The target was the phage terminase small subunit from Staphylococcaceae.

Target sequence: MAAAKTEKTKEQRIRTEYNRIKKSYKPLPKESMNVVEGLIKRAAFMRISLEDMEEDLMENGSVEMFSQSDNQIPYERERPVARLYNTMNGNYQKIIRELTSHLPKDVKEKLDSPEDIMTQFSKLRGDD

Starting binder: SDEEARRELRRAAERLKSNPDDSEPFFFAALRAAMAGPPDDVVPALADVDFADFTAEDLSELITALRFFLEDDPQAQPVLERLRAALERLRQ

Predicted complex (target, then binder):
């Protein structure tokens, strides 16, 4: 009986996030939109990727048992996803700061908090 | 910067040729370069890489990134098909 629903793919989630961010920039002139286009795409991709990595880390932890060969006793090391998460999250914060600097003045004045800017930006978009 | 990401990708590709087991640095460099924009260097750097040592997860992530960032670049299609074929082999 349960209806087979097509779950959103990662690509679909990224596109949805891209469109959500882009709405805040639509009033800008075309030249300004060209400048922010790459930042919007990176922000959307990173947001969704970070969410998936956070879920993975919550489920599986940040450490794994590793050995270079079957004959060696395994030892603990940081999982690759944990290293990627830390690197991408840092780059994401830099991208969000640059992206926010291009917002229209009325939107920028609402975001006069130095921290958690993207969370406030998302709330202004009215997303659930 | 975008130029720095492309230089790191080329260095990582050369290291991978010398040490095929060290795919993780190349994966990170490729992902970072794809996110930096549609640079002409990303597609050529991936064209010469043997993906046999890559995990299905890494291949899936690269495919997702390339489809999103380079979807409109016709030069990316052959690389995407190579990546998909490699991923399909791992799942058999």
């Amino acid at each position: 009986m349960a209806a087979a629903k097509t779950e959103k793919t990662k690509e679909q989630r990224i596109r949805t996030e891209y469109n959500r961010i882009k709405k805040s920039y639509k009033p800008l002139p075309k030249e300004s939109m060209n400048v922010v286009e790459g930042l919007i795409k990176r922000a959307a991709f990173m947001r969704i990727s970070l969410e998936d990595m956070e879920e993975d880390l919550m489920e599986n932890g940040s450490v794994e048992m590793f050995s270079q060969s079957d004959n060696q006793i395994p030892y603990e090391r940081e999982r690759p996803v944990a290293r990627l998460y830390n690197t991408m999250n840092g780059n994401y914060q830099k991208i969000i700061r640059e992206l926010t600097s291009h917002l229209p003045k009325d939107v920028k004045e609402k975001l006069d908090s130095p921290e958690d800017i993207m969370t406030q930006f998302s709330k202004l978009r009215g997303d659930d | 910067s975008d130029e720095e990401a492309r230089r790191e990708l080329r260095r990582a590709a050369e290291r991978l040729k010398s040490n095929p087991d060290d795919s993780e640095p190349f994966f990170f460099a490729a992902l970072r370069a794809a996110m930096a924009g549609p640079p002409d260097d990303v597609v050529p750097a991936l064209a010469d890489v043997d993906f046999a040592d890559f995990t299905a997860e890494d291949l899936s992530e690269l495919i997702t990134a390339l489809r999103f960032f380079l979807e409109d670049d016709p030069q990316a299609q052959p690389v995407l098909e190579r990546l998909r074929a490699a991923l399909e082999r791992l799942r058999q």

All structures and binding outcomes described here are computational predictions, and none was measured in an assay.

## Design 1

A65W and F68Q altered the binder's fourth helix, where Ala65 lay against target Phe45 and Phe68 contacted Ile14, Arg15 and Lys41. When introduced into this binder, the pair was predicted to impair binding. No reliable pose emerged. Tryptophan may have crowded Phe45, or glutamine may have been a poor substitute for a broad nonpolar ring.

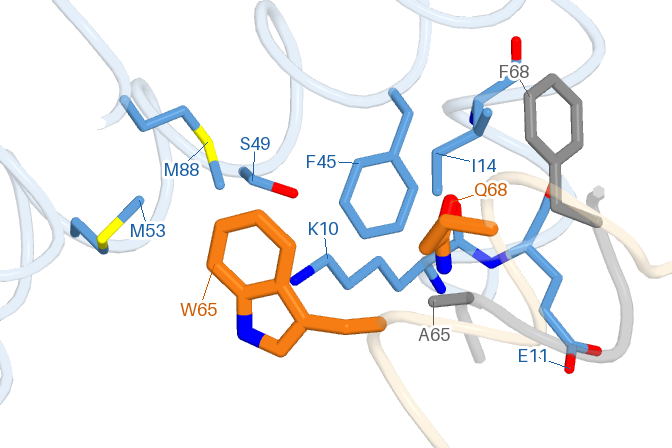
F68Q and A65W near target Ile14 and Phe45, with old side chains gray, new ones orange and target residues blue. Throughout, dashed lines are the polar contacts of just the one model drawn; only those that persist from model to model count as bonds in the text.

## Design 2

A36R, E61D, A65I and R67N came together. Ala36 had grazed target Arg42, Ala65 had touched Phe45, and Glu61 and Arg67 had formed salt bridges with Lys10 and Glu11, respectively. In silico, the set lowered affinity. The binder could not be placed with confidence, possibly because Arg36 repelled target Arg42 or Asn67 offered Glu11 no charge.

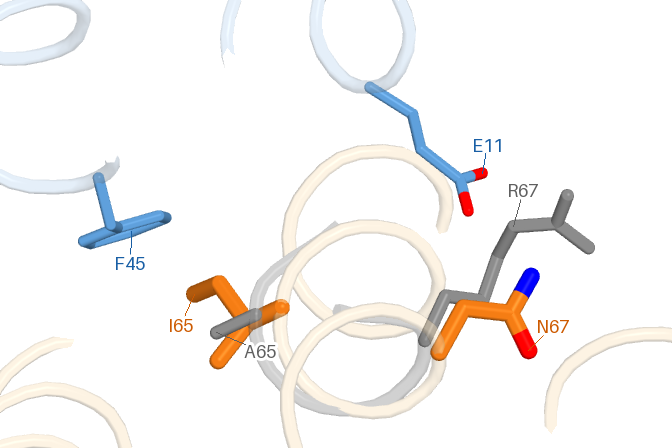
R67N and A65I with target Glu11 and Phe45.

## Design 3

E24K, F27G, F28V and F68H changed three aromatic residues and Glu24, the partner of target Arg83. Phe27 had no stable contact, Phe28 met Leu84, and Phe68 covered Ile14, Arg15 and Lys41. The computed verdict was weaker binding. With the pose uncertain, charge reversal near Arg83, lost nonpolar surface and a helix loosened by glycine were all plausible causes.

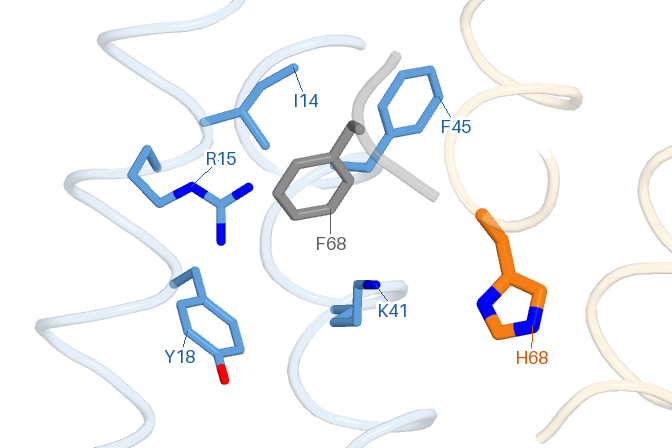
F68H with target Ile14, Arg15, Tyr18, Lys41 and Phe45.

## Design 4

A36N replaced an alanine at the fringe of target Arg42, and R67H an arginine paired with Glu11. Predicted binding under these mutations was impaired. No dependable complex resulted. Histidine, shorter and mostly neutral, was probably unable to sustain the salt bridge.

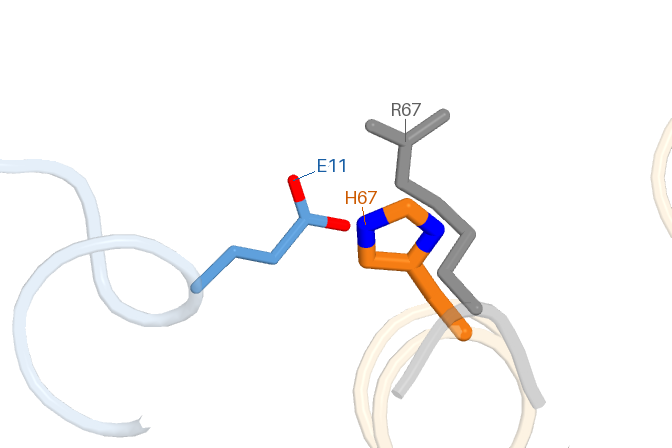
R67H with target Glu11.

## Design 5

E24S, L31I, M35F and A65P affected Glu24's bridge to target Arg83, the contacts of Leu31 and Ala65 with Phe45, and those of Met35 with Arg42 and Met46. Introduced together, they were expected to impair binding. The pose was unresolved. Proline, which interrupts helical hydrogen bonding, was one suspect among the four.

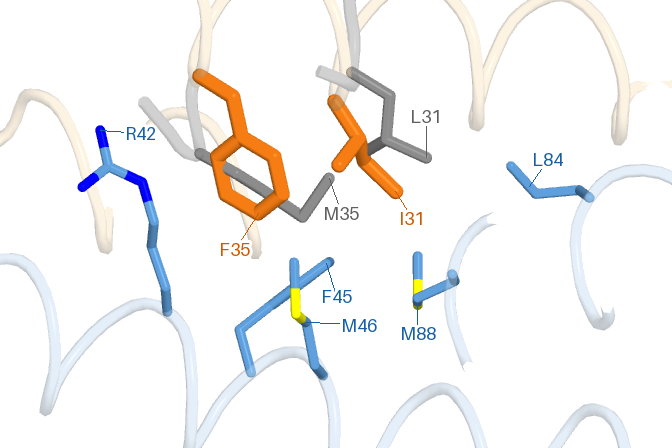
M35F and L31I with target Arg42, Phe45 and Met46.

## Design 6

F28Q exchanged a ring resting on target Leu84 for an amide, and A36N replaced the alanine that brushed Arg42. In silico, the pair raised affinity, and this design became the incumbent. Gln28 still met Leu84 and Asn36 hardly reached Arg42, so the contacts did not explain the gain. Asn36's presence here did point to R67H as the likelier liability in design 4.

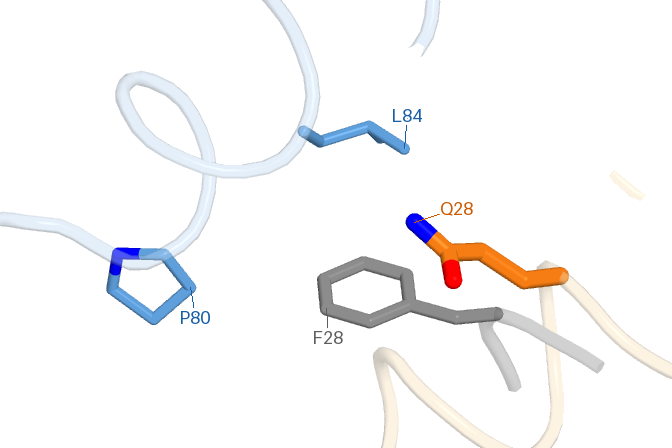
F28Q with target Pro80 and Leu84.

## Design 7

Q28Y, E61R, F69H and E71A were made in the new incumbent. Gln28 had touched target Leu84, Glu61 and Glu71 had paired with Lys10 and Arg15, and Phe69 had lain across Lys41, Arg42 and Phe45. The modelled verdict was much weaker binding. No credible pose remained. Removing two acids and adding an arginine may have suited this basic surface poorly, as may a more polar ring at 69.

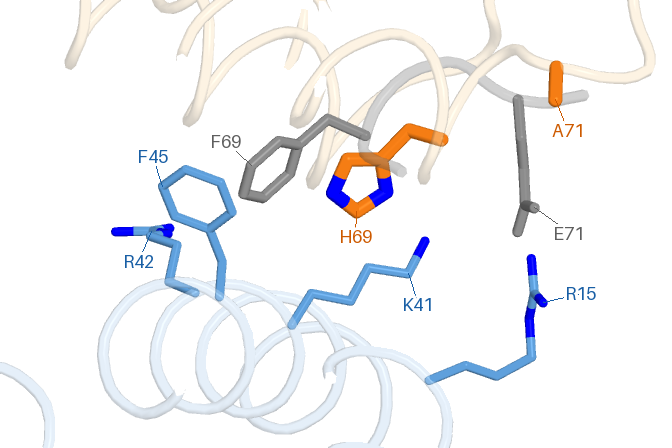
F69H and E71A with target Arg15, Lys41, Arg42 and Phe45.

## Design 8

L31M, N36E, E61M and R67K replaced Leu31 on target Phe45, Asn36 at the edge of Arg42, and the salt-bridge partners of Lys10 (Glu61) and Glu11 (Arg67). Predicted binding improved, and all four were carried forward.

Met31 stayed on Phe45, Lys67 kept the bridge to Glu11, and Glu36 formed one with Arg42. Met61 abandoned Lys10 for Phe45, Ser49, Met53 and Met88. Binder Phe27 and Thr64 gained contacts with Leu84 and Phe45, respectively, while Phe68 lost one with Tyr18. Covering more nonpolar surface may have outweighed the lost ion pair, though no mutation could be credited alone.

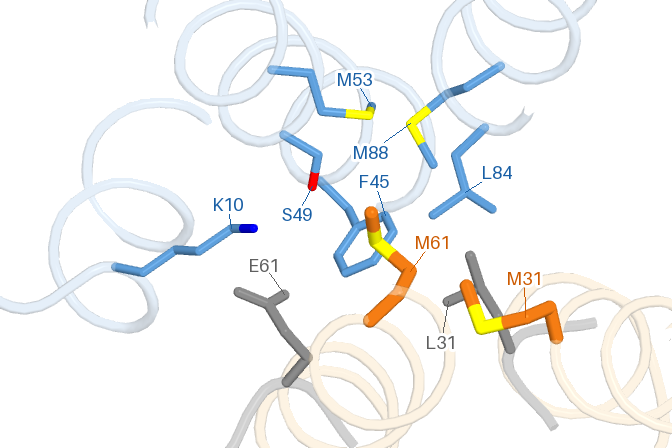
E61M and L31M with target Lys10, Phe45, Met53 and Met88.

## Design 9

T64K, A65N, K67M and E71S changed two residues touching target Phe45, of which Thr64 also met Lys10, and the partners of Glu11 (Lys67) and Arg15 (Glu71). In this binder, they were predicted to impair binding severely. Placement became unreliable, perhaps because two ion pairs were removed while a lysine was introduced beside target Lys10.

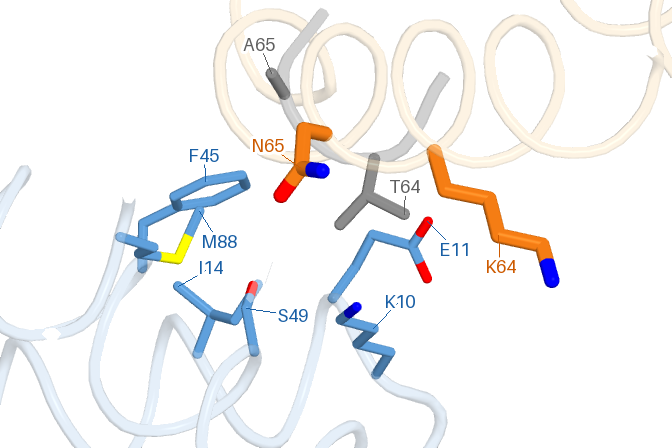
T64K and A65N with target Lys10 and Phe45.

## Design 10

Q28N shortened a glutamine that by now had no consistent contact, and E71Y replaced the loop residue bridging to target Arg15. In silico, affinity was about unchanged, and the incumbent stayed. The binder adopted another pose, with Asn28 touching Pro80 and hydrogen-bonding to target Glu64, and Tyr71 skimming Arg42. The tie therefore said little about the Arg15 bridge in the original arrangement.

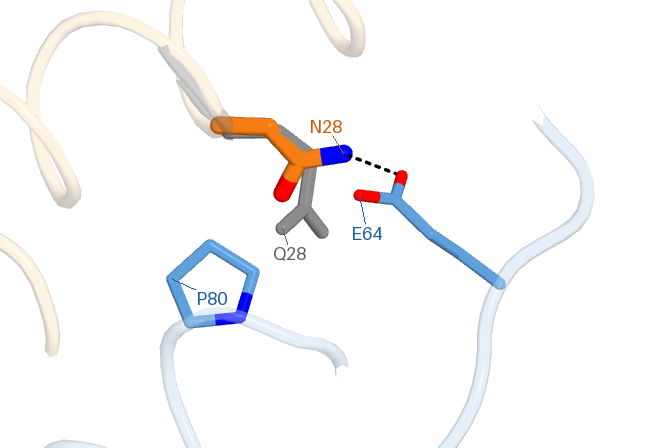
Q28N with target Glu64 and Pro80.

## Design 11

E36D and K67H altered the salt-bridge partners of target Arg42 and Glu11, respectively. The predicted verdict was far weaker binding. No trustworthy pose was found. Both replacements had less reach, and histidine at 67, as in design 4, probably supplied too little positive charge.

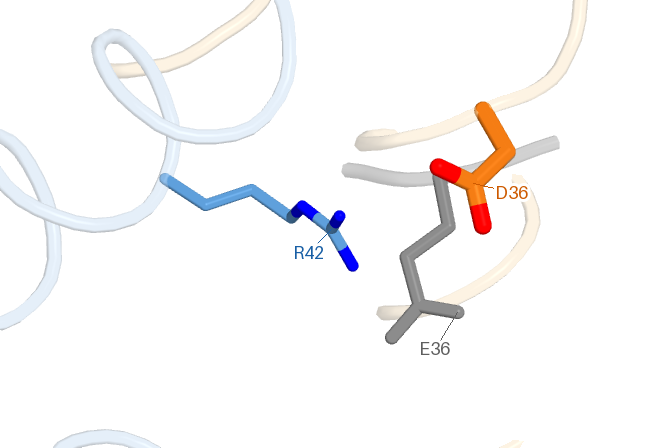
E36D with target Arg42.

## Design 12

Q28Y enlarged the largely unengaged Gln28, and K67N replaced the lysine paired with target Glu11. Computed binding under these mutations was impaired. Tyr28 settled against Arg83 and Leu84, while Asn67 touched Glu11 without a salt bridge. Binder Met35 and Glu36 lost their packing on Arg42, although Met35 gained a backbone hydrogen bond there and contact with Met88. Binder Glu57 also approached target Asp56. The lost bridge and this like-charge approach may have outweighed the additions.

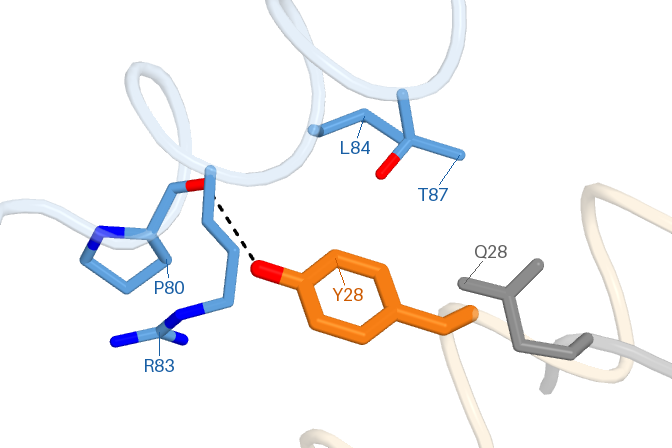
Q28Y with target Pro80, Arg83, Leu84 and Thr87.

## Design 13

E36N, M61V, K67R and F68D changed the partners of target Arg42 (Glu36) and Glu11 (Lys67), Met61 on the patch around Phe45, and Phe68 on Ile14, Arg15, Lys41 and Phe45. Their introduction was predicted to impair binding greatly. The complex was poorly defined. Asn36 and Arg67 had both served in an earlier incumbent, so suspicion fell on the nonpolar bulk lost at 61 and 68.

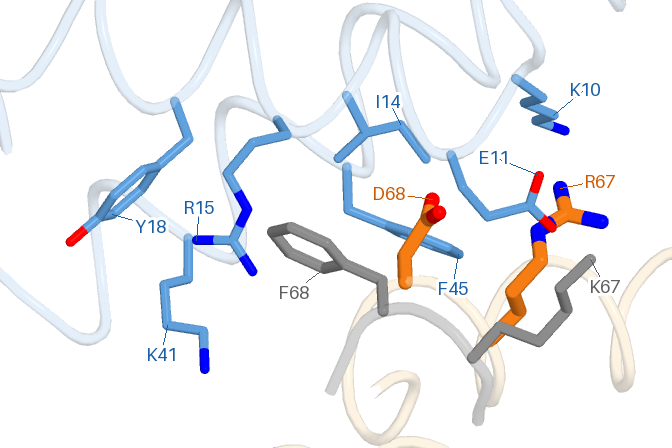
F68D and K67R with target Glu11, Ile14, Arg15, Lys41 and Phe45.

## Design 14

M31W, M35Y, E57D and E71M were combined. Both methionines had touched target Phe45, Met35 also meeting Arg42 and Met46, while Glu57 lay against Pro80 and Glu71 paired with Arg15. In silico, affinity fell sharply. In a different pose, Trp31 only grazed Met88 and Asn91, Tyr35 met Phe45, Met71 touched Lys10, and Asp57 bridged to Arg77 and Arg83. The larger rings may not have fitted where flexible methionines had.

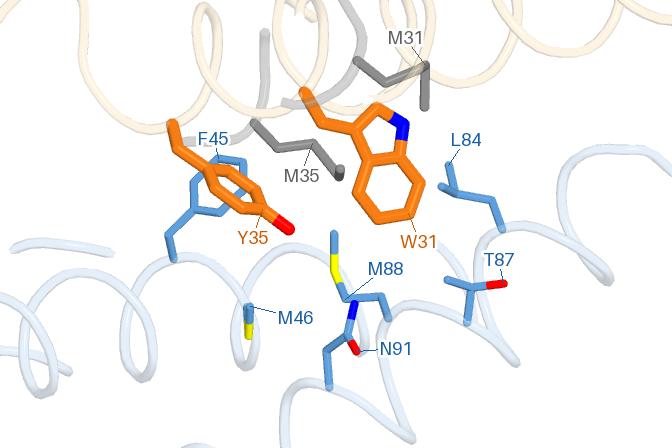
M35Y and M31W with target Phe45, Met46, Met88 and Asn91.

## Design 15

Q28R, K67Y, F68L and F69A replaced the free Gln28, the lysine bridging to target Glu11, and two phenylalanines that together covered Ile14, Arg15, Lys41, Arg42 and Phe45. The computed verdict was much weaker binding. No convincing pose survived, plausibly because smaller aliphatic groups could not cover that surface and tyrosine could not neutralize Glu11.

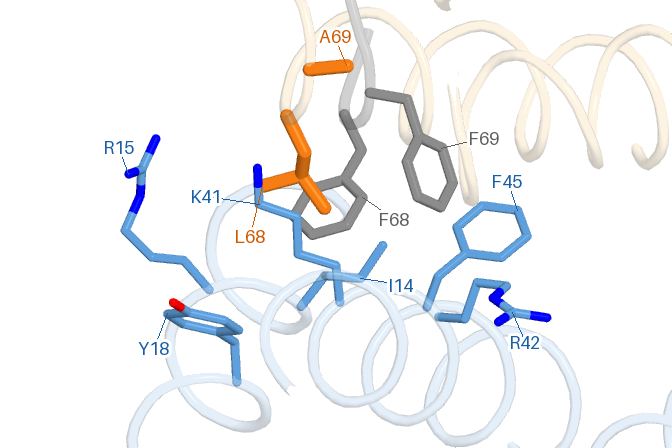
F68L and F69A with target Ile14, Arg15, Lys41, Arg42 and Phe45.

## Design 16

P25D replaced a second-helix proline with no lasting target contact, and M61L the methionine touching target Phe45, Ser49, Met53 and Met88. Predicted binding under this pair improved, and both were kept.

Asp25 formed a salt bridge with Arg83. Nearby, binder Gln28 hydrogen-bonded to Arg83 and the Pro80 backbone, and Glu24 met Pro80. Leu61 retained only Phe45, while packing was lost between binder Thr64 and Phe45, and from Met35 and Glu36 to Arg42. The new polar network was a likely source of the gain, although neither mutation was tried alone.

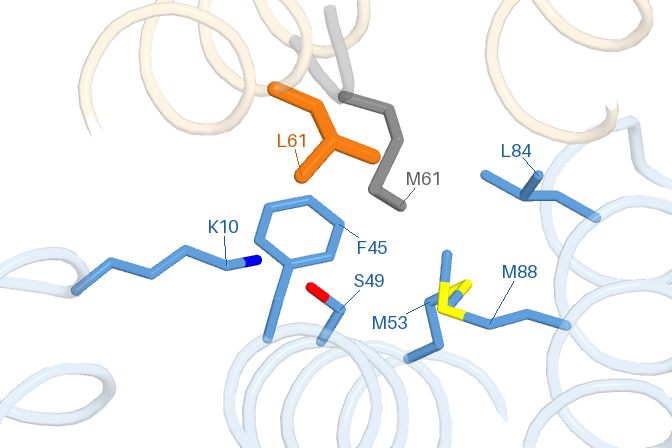
M61L with target Phe45, Ser49, Met53 and Met88.

## What the predictions favored

Design 16 was the best overall, carrying P25D, F28Q, L31M, A36E, E61L and R67K. Its interface was modelled with confidence, and its predicted binding was far better than that of the starting binder.

Final binder: SDEEARRELRRAAERLKSNPDDSEDFFQAAMRAAMEGPPDDVVPALADVDFADFTAEDLSLLITALKFFLEDDPQAQPVLERLRAALERLRQ

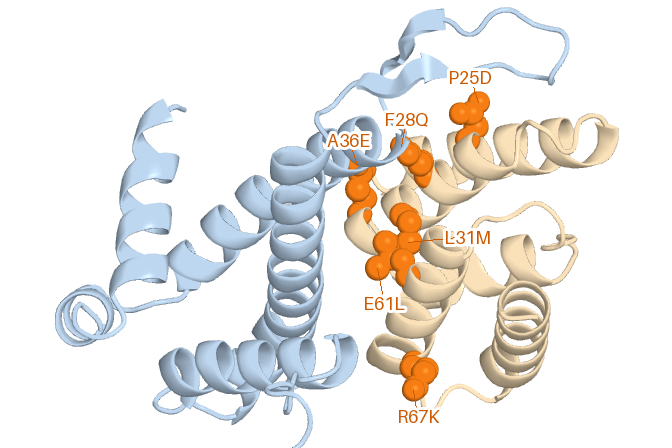
The final complex, with the target pale blue, the binder pale orange and side chains differing from the start as orange spheres.

The predictions favored a nonpolar center around target Phe45, built from binder Met31, a small Ala65, leucine or methionine at 61, and Phe68 and Phe69. Those two rings also covered Ile14 and the side chains of Arg15, Lys41 and Arg42. Alongside, binder Met35 met target Met46, and Phe27 met Leu84.

At the edges they favored complementary polar groups: lysine or arginine at 67 for target Glu11, Glu71 for Arg15, and Asp25 with Gln28 for Arg83. Binder Glu36 ended against Asn91, so its earlier bridge to Arg42 appeared dispensable.

Since mutations always came in groups, the cautions apply to combinations. The predictions disfavored designs that replaced Ala65, Phe68 or Phe69, put aromatic rings at 31 or 35, removed the positive charge at 67, or added positive charge facing the target's lysines and arginines.